User: An isoleucine on a loop lies in the patch where this nanobody meets its target, a bacterial DUF2442 domain-containing protein.

The target is: MKPHHHVSDLKFENDFLIVTIDGETKRYALKEISPILLNAPTAARNIFDISPSGYGIHWPVLDEDISIDGLLGIRHAPHRKKESALSNRLAQ

The starting nanobody is: QVQLVETGGGLVQPGGSLRLSCTASGFTFEDAIMTWYRQAPGKQRELVAVITIRDGTTNYTDSVRGRFTISRDNTKNMVYLQMNSLKPEDTAVYYCNVVGNKSWGQGTQVTVSS

Structure prediction before any mutation:
Amino acid sequence: MKPHHHVSDLKFENDFLIVTIDGETKRYALKEISPILLNAPTAARNIFDISPSGYGIHWPVLDEDISIDGLLGIRHAPHRKKESALSNRLAQ
Amino acid sequence: QVQLVETGGGLVQPGGSLRLSCTASGFTFEDAIMTWYRQAPGKQRELVAVITIRDGTTNYTDSVRGRFTISRDNTKNMVYLQMNSLKPEDTAVYYCNVVGNKSWGQGTQVTVSS
Repeated sequence: MKPHHHVSDLKFENDFLIVTIDGETKRYALKEISPILLNAPTAARNIFDISPSGYGIHWPVLDEDISIDGLLGIRHAPHRKKESALSNRLAQ
Repeated sequence: QVQLVETGGGLVQPGGSLRLSCTASGFTFEDAIMTWYRQAPGKQRELVAVITIRDGTTNYTDSVRGRFTISRDNTKNMVYLQMNSLKPEDTAVYYCNVVGNKSWGQGTQVTVSS
């Protein structure tokens, strides 16, 4: 399957997360997106894994996850099954 | 069972150096993210340094960046903390750990004093 988003160049400046998503550099205040990251030591913030599928970012020291659609402000319709569970598992 | 044994602490003068060692067992070392923490008397334990064993990626808390170096030896399942330009505020018990483990070893005392 194809990546959901292209995510690169993630860094922190002061209490902001800076990241390039689909070719556009975005800036997010940590207090608005993750109190866990806001209060984390720098060493924990700077160890992260960007999902190869482009859905999210994981910080293993903090056990914190952020969805890319969440950062972009993409609001999903009320919960419904998008596809079969089997199709979902094969995408991963 | 995760087991972590810290060694190499001691008394040094300001500006001095020490090398801490951590022997680790009870988990797949190559898959681990290893940490050093420290705890000064009356203070909370704080993260000092992190290393991803597989690729060697490191990071540090700001107060030690440029002075401390975390490293690993995959053949011995060991992690090290090289501490240079030591300051009195580095005085603490130092602990290594693996991400996900909630138990702590005994730690090793580092005292920086004239």

How do they fit together?

Reply: That residue is target Ile47, numbering each chain sequentially rather than by an antibody scheme. The binder's CDR2 loop rests against it and a neighbouring helix, while CDR1 and CDR3 meet target Pro60 and Val61. In the binder's framework, Leu47 covers target Pro41, Ala43 and Ala44, and Asp62 hydrogen-bonds to target Thr42. Nothing here is measured; all structures and effects on binding are computed.

User: With that as the baseline, binder Asn59 touches target Ala43, Asn46 and Ile47 and hydrogen-bonds to Asn46. Does Asn59Gly sacrifice predicted binding strength?

Reply: No, predicted strength is about preserved, and the baseline stays. Glycine only grazes target Ala43, which suggests that the asparagine's contacts add little overall.

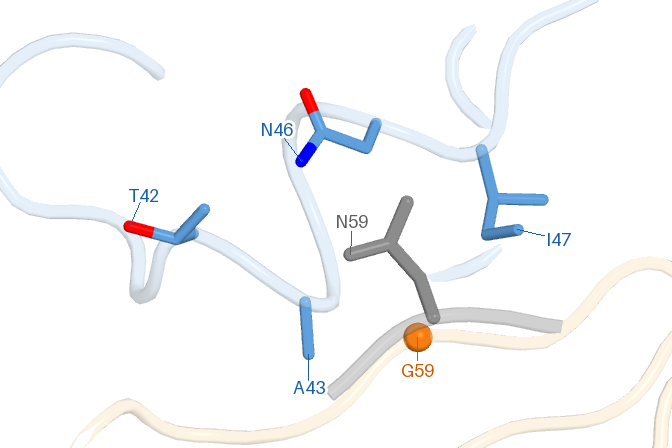
Asn59Gly is shown with the old side chain gray, the new residue orange, and target Thr42, Ala43, Asn46 and Ile47 blue. Throughout, dashed lines are the polar contacts of just the one model drawn; the discussion ignores those that don't recur across predictions.

User: Binder Val99, in CDR3, rests on target Val61. Does pairing Val99Pro with Asn59Val lose or gain predicted affinity?

Reply: It loses predicted affinity, and the mutant has no reliable placement on the target. Proline may distort CDR3, but either swap could be responsible.

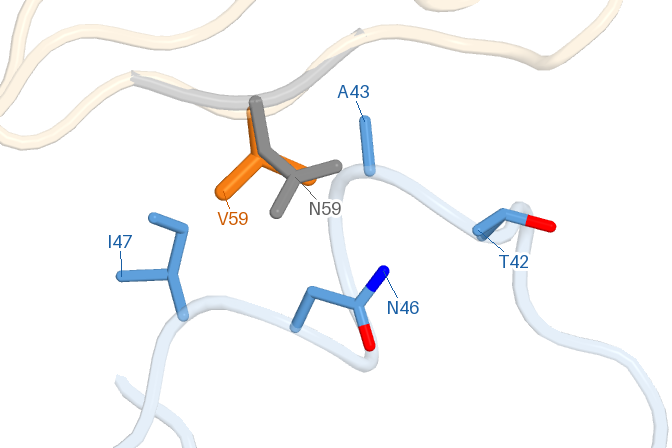
Asn59Val is overlaid on the earlier pose beside target Thr42, Ala43, Asn46 and Ile47.

User: At the same positions, classify Asn59Val with Val99Leu as affinity-enhancing, affinity-reducing or neutral.

Reply: Affinity-reducing, by prediction. Its contacts are again uncertain. Both mutants share Asn59Val, which makes that swap a suspect without isolating it.

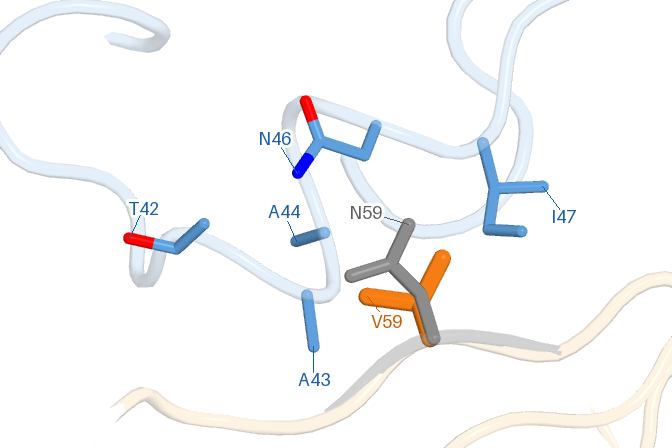
Asn59Val is overlaid on the earlier pose near target Ala43, Ala44, Asn46 and Ile47.

User: Binder Ile33 lies against target Pro60, while binder Thr58 has no steady partner. Which binds more tightly, Ile33Arg with Thr58Tyr or the baseline?

Reply: The baseline is predicted to. No dependable arrangement emerges for the mutant. Charged arginine may suit the nonpolar proline ring poorly, though the tyrosine could also matter.

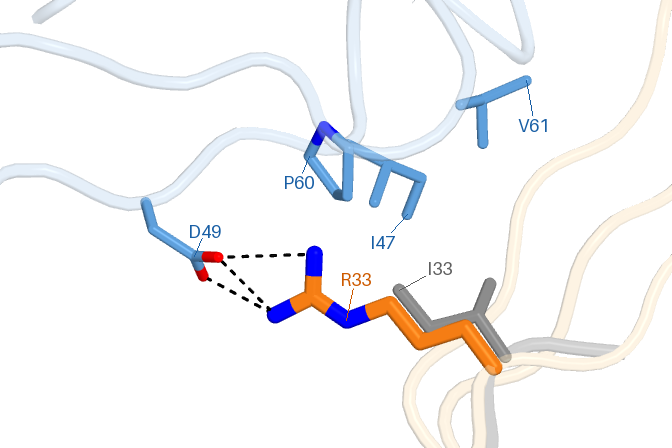
Ile33Arg appears with target Ile47, Asp49, Pro60 and Val61.

User: Binder Val50 touches target Ala43 and Ile47. Does Val50Thr, with Ile33Val opposite target Pro60, sacrifice strength?

Reply: Yes, modelled strength is sacrificed, and the binder's position becomes unclear. One swap adds a hydroxyl and the other removes a carbon, so reduced hydrophobic contact is a plausible cause.

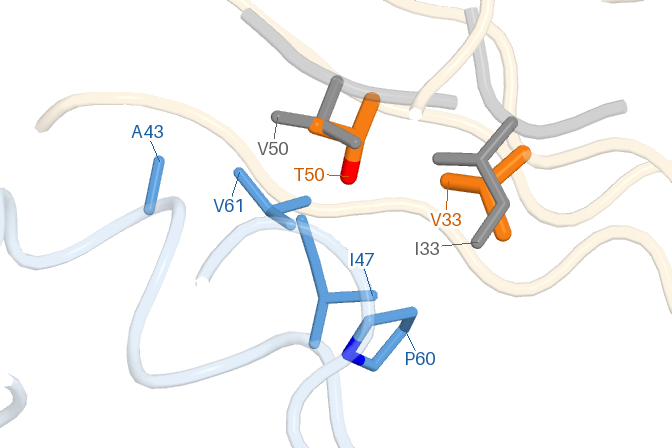
Val50Thr and Ile33Val appear with target Ala43, Ile47, Pro60 and Val61.

User: Does Val99Ser alone, at the contact with target Val61, lose or gain affinity?

Reply: It loses affinity in the prediction. Serine's contacts cannot be assigned with confidence, but this single swap suggests that a small polar group is a poor substitute for valine's nonpolar branches.

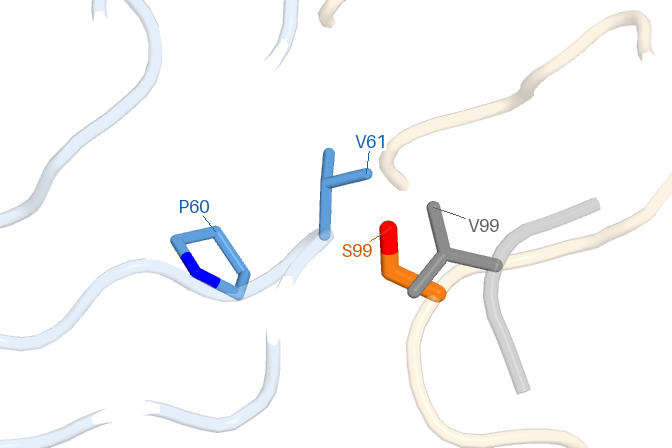
Val99Ser appears with target Pro60 and Val61.

User: How would you classify Ile33Pro with Thr58Val, changing the contact with target Pro60 and the unpartnered threonine?

Reply: As affinity-reducing, computationally, with no trustworthy pose. Proline removes a backbone hydrogen-bond donor and might reshape CDR1, although its effect cannot be separated from the valine's.

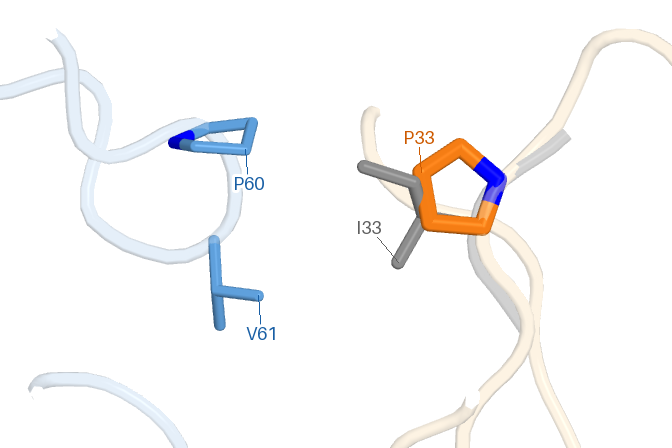
Ile33Pro is overlaid on the earlier pose beside target Pro60 and Val61.

User: Binder Thr57 just brushes target Ile47, and binder Asn59 bonds to target Asn46. Compare Thr57Asn plus Asn59Leu with the baseline: which binds more tightly?

Reply: The baseline is expected to. The mutant's placement is too uncertain for contacts to explain why. Leucine cannot make the side-chain hydrogen bond, but neither can glycine, which is tolerated.

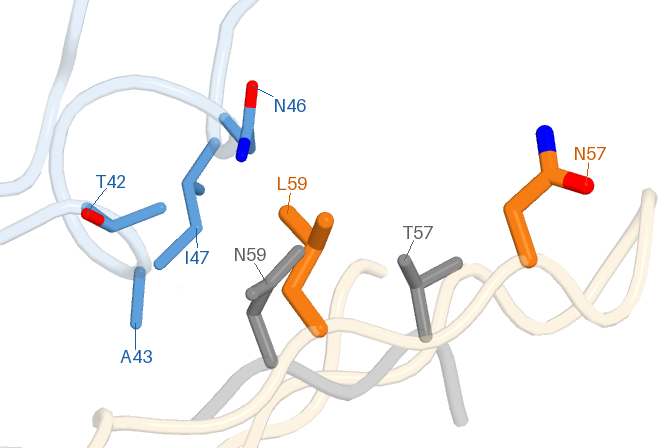
Asn59Leu and Thr57Asn appear with target Thr42, Ala43, Asn46 and Ile47.

User: Ile33Leu and Val50Ile alter the contacts with target Pro60 and with target Ala43 and Ile47, respectively. Does the pair sacrifice strength?

Reply: Yes, predicted strength falls, and no clear binding arrangement remains. Both swaps preserve hydrophobic character, so shape may matter at one or both positions.

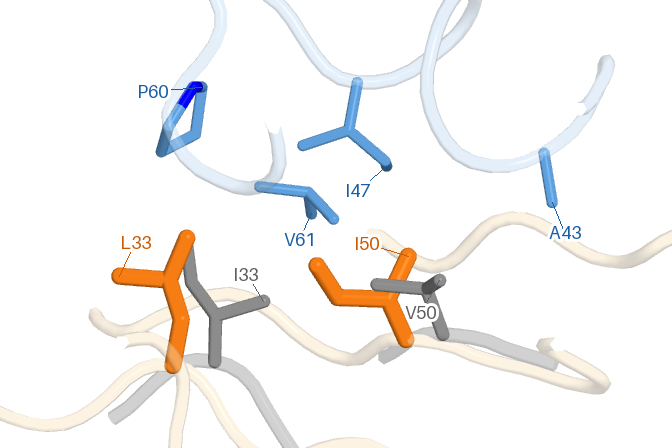
Val50Ile and Ile33Leu appear with target Ala43, Ile47, Pro60 and Val61.

User: Does Thr58Leu, replacing the threonine that lacks a steady contact, lose or gain affinity?

Reply: Neither gain nor loss is predicted, so the starting design remains the baseline. Leucine skims target Ile47, while binder Asn59 loses its hydrogen bond to target Asn46. These changes may be minor or may cancel.

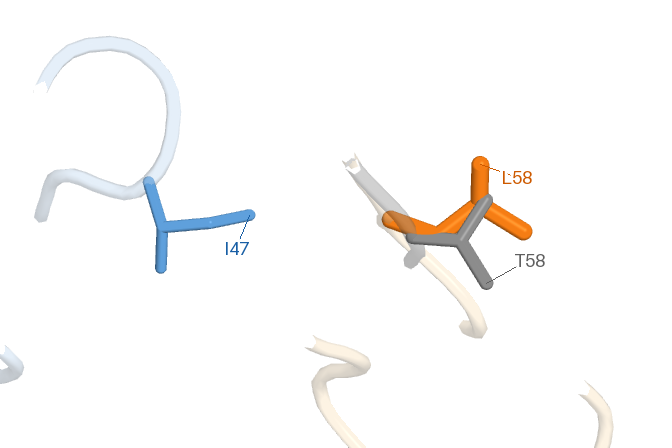
Thr58Leu appears with target Ile47.

User: Binder Thr52 scarcely reaches target Ile47, while binder Asn59 meets target Ala43, Asn46 and Ile47. Is Thr52Val with Asn59Gln enhancing, reducing or neutral?

Reply: Affinity-enhancing, by prediction, and both swaps enter the baseline. Val52 now presses against target Ile47, and Gln59 keeps the asparagine's contacts and hydrogen bond, though binder Val50 leaves target Ala43. Exchanging a hydroxyl for a methyl beside an isoleucine plausibly helps, but the longer glutamine may contribute too.

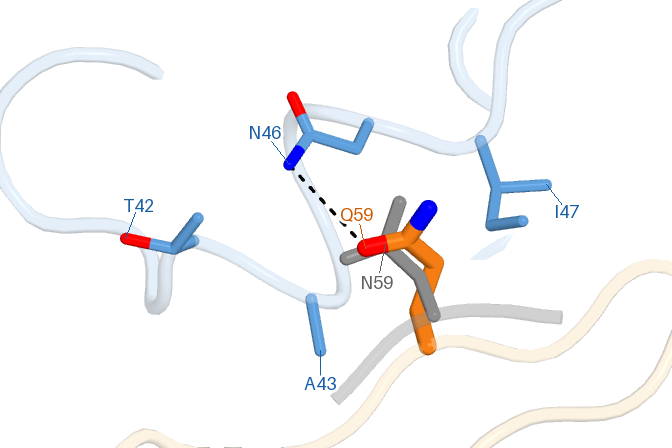
Asn59Gln appears with target Thr42, Ala43, Asn46 and Ile47.

User: Binder Thr57 still only brushes target Ile47. Which binds more tightly, Thr57Arg or the new baseline?

Reply: The mutant is predicted to, and it becomes the baseline. Arg57 forms a salt bridge with target Asp49 and a hydrogen bond to the backbone of target Phe48. Its long, positively charged side chain apparently reaches partners that threonine cannot. That seems to outweigh two losses: binder Gln59's hydrogen bond to target Asn46, and a contact between binder Val99 and target Pro60.

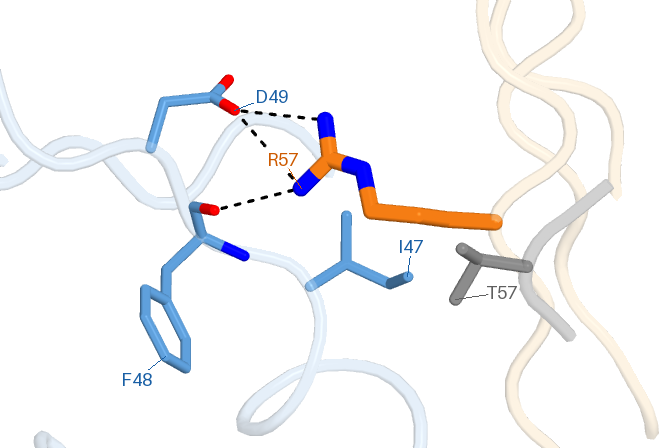
Thr57Arg appears with target Ile47, Phe48 and Asp49.

User: Binder Val50 now rests on target Ile47, which binder Thr58 grazes. Does Val50Met with Thr58Ile sacrifice strength?

Reply: Yes, a great deal of predicted strength. Met50 reaches target Ala43, Ile47 and Val61, Ile58 has no stable partner, and binder Gln59 regains its hydrogen bond. However, binder Leu47 comes away from target Pro41, Ala43 and Ala44. The longer methionine may push the framework off, though neither swap is isolated.

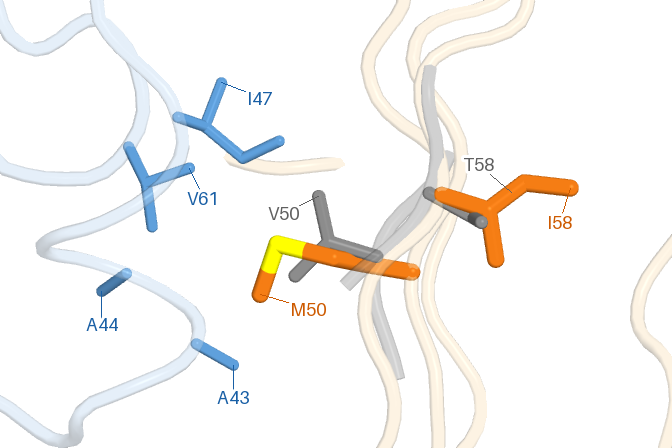
Val50Met and Thr58Ile appear with target Ala43, Ala44, Ile47 and Val61.

User: Does Ile33Leu with Val99Arg, at the contacts with target Pro60 and Val61, lose or gain affinity?

Reply: It loses heavily in predicted affinity and cannot be placed reliably. A bulky charge may be unwelcome on this nonpolar patch. Still, Ile33Leu also appears in an earlier losing pair and may share the blame.

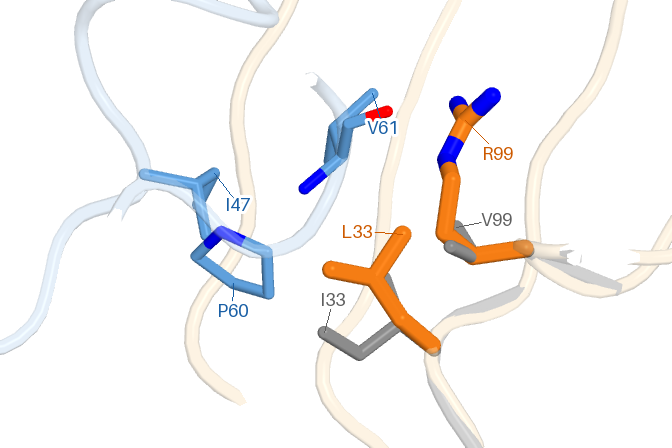
Val99Arg and Ile33Leu are overlaid on the earlier pose beside target Ile47, Pro60 and Val61.

User: Binder Gly100, in CDR3, makes no lasting target contact. How would you classify Gly100Lys?

Reply: Neutral for predicted affinity, so the baseline keeps glycine. Lysine lies against target Asp63 and forms a salt bridge with it, while binder Val50 loses target Ile47. The two changes may offset each other, or the bridge may barely repay the cost of displacing water from its charges.

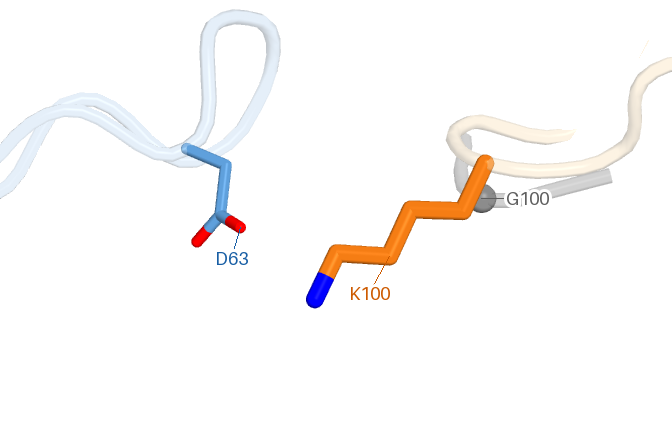
Gly100Lys appears with target Asp63.

User: Combine Gly100Lys with Val50Ile, replacing the valine on target Ile47. Which binds more tightly, mutant or baseline?

Reply: The mutant, as modelled, and both swaps are carried forward. Ile50 spans target Ala43, Ala44, Ile47 and Val61, while binder Leu47 gives up the two alanines. Lys100 touches target Asp63 without a salt bridge. Since lysine alone is neutral, the gain probably reflects isoleucine filling this nonpolar space, at least with lysine present. The earlier losing mutant with Val50Ile also carries Ile33Leu and lacks the later CDR2 swaps, so context seems to matter.

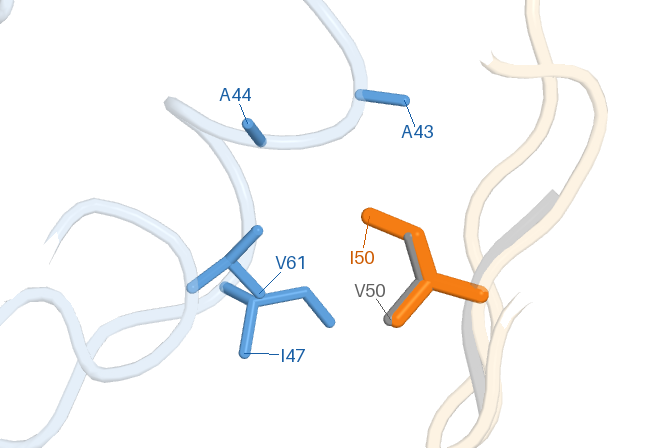
Val50Ile appears with target Ala43, Ala44, Ile47 and Val61.

User: Binder Ile33 still meets target Pro60, and binder Arg54 has no regular partner. Does Ile33Val with Arg54Gln sacrifice strength?

Reply: No, computed strength is roughly preserved, and the baseline is unchanged. Val33 keeps the proline contact, and Gln54 remains unengaged. A smaller branched side chain appears sufficient here, which casts some suspicion on Val50Thr in its earlier pairing with Ile33Val.

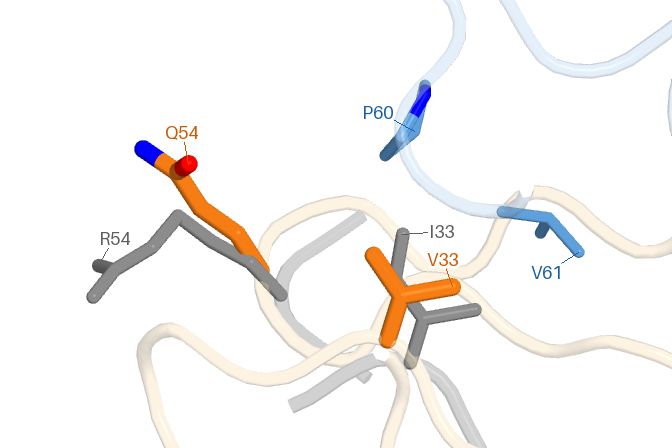
Ile33Val and Arg54Gln appear with target Pro60 and Val61.

User: Binder Ile50 covers target Ala43, Ala44, Ile47 and Val61, and binder Arg57 holds target Phe48 and Asp49. Does Ile50Val with Arg57Gly lose or gain affinity?

Reply: It suffers a large predicted loss. Val50 only skims target Ile47 and Val61, and Gly57 holds nothing steadily. Binder Leu47 recovers the target alanines and binder Gln59 its hydrogen bond, evidently without compensating. Looser packing and the missing arginine bonds probably both contribute, in unknown shares.

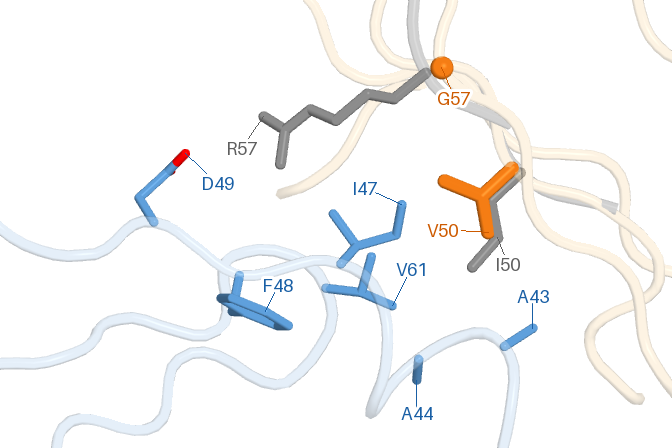
Ile50Val and Arg57Gly appear with target Ala43, Ala44, Ile47, Phe48, Asp49 and Val61.

User: Classify Ile50Thr alone, within that same nonpolar cluster: enhancing, reducing or neutral?

Reply: Affinity-reducing in the prediction, so isoleucine stays. Thr50 touches target Ile47 and hydrogen-bonds to the backbone of target Ala43. Binder Leu47 regains target Ala43 and Ala44, and the backbone of binder Tyr60 bonds to target Thr42. The added hydrogen bonds seem unable to replace isoleucine's broad hydrophobic contact.

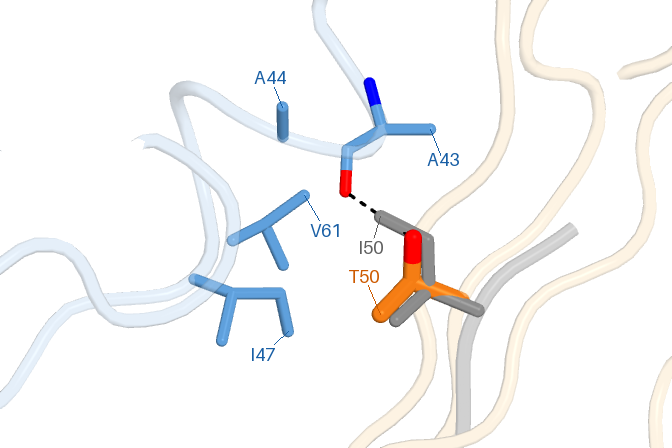
Ile50Thr appears with target Ala43, Ala44, Ile47 and Val61.

User: Which design is best overall?

Reply: The one carrying Val50Ile, Thr52Val, Thr57Arg, Asn59Gln and Gly100Lys. It is predicted to bind far better than the start, with a confidently modelled interface.

Its sequence is: QVQLVETGGGLVQPGGSLRLSCTASGFTFEDAIMTWYRQAPGKQRELVAIIVIRDGRTQYTDSVRGRFTISRDNTKNMVYLQMNSLKPEDTAVYYCNVVKNKSWGQGTQVTVSS

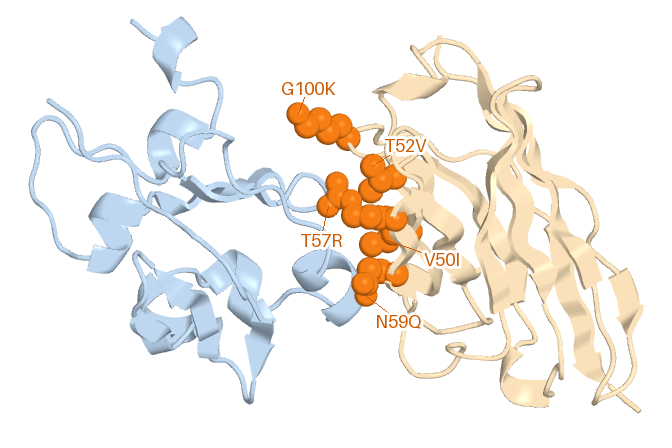
The final complex shows the target in pale blue and the binder in pale orange, with side chains that differ from the start as orange spheres.

User: What does this target want from a binder?

Reply: The predictions favor branched hydrophobic side chains around target Ile47, with a positive charge alongside. Binder Ile50 spans the nonpolar centre, binder Val52 adds contact with target Ile47, and binder Arg57 engages target Asp49 and the Phe48 backbone.

They also favor isoleucine or valine at binder position 33 against target Pro60, and valine at 99 against target Val61. Binder Leu47 covers target Pro41. Binder Gln59 lies on target Ala43, Asn46 and Ile47, but its hydrogen bond looks dispensable, and binder Lys100 meets target Asp63 without a predicted benefit of its own.

The predictions argue against threonine at binder position 50 and serine at 99. Methionine at 50, glycine at 57, valine or leucine at 59, and leucine, proline or arginine at 33 or 99 also warrant caution, although that evidence comes only from paired swaps. At the nonpolar centre, they favor a close hydrophobic fit over extra hydrogen bonds.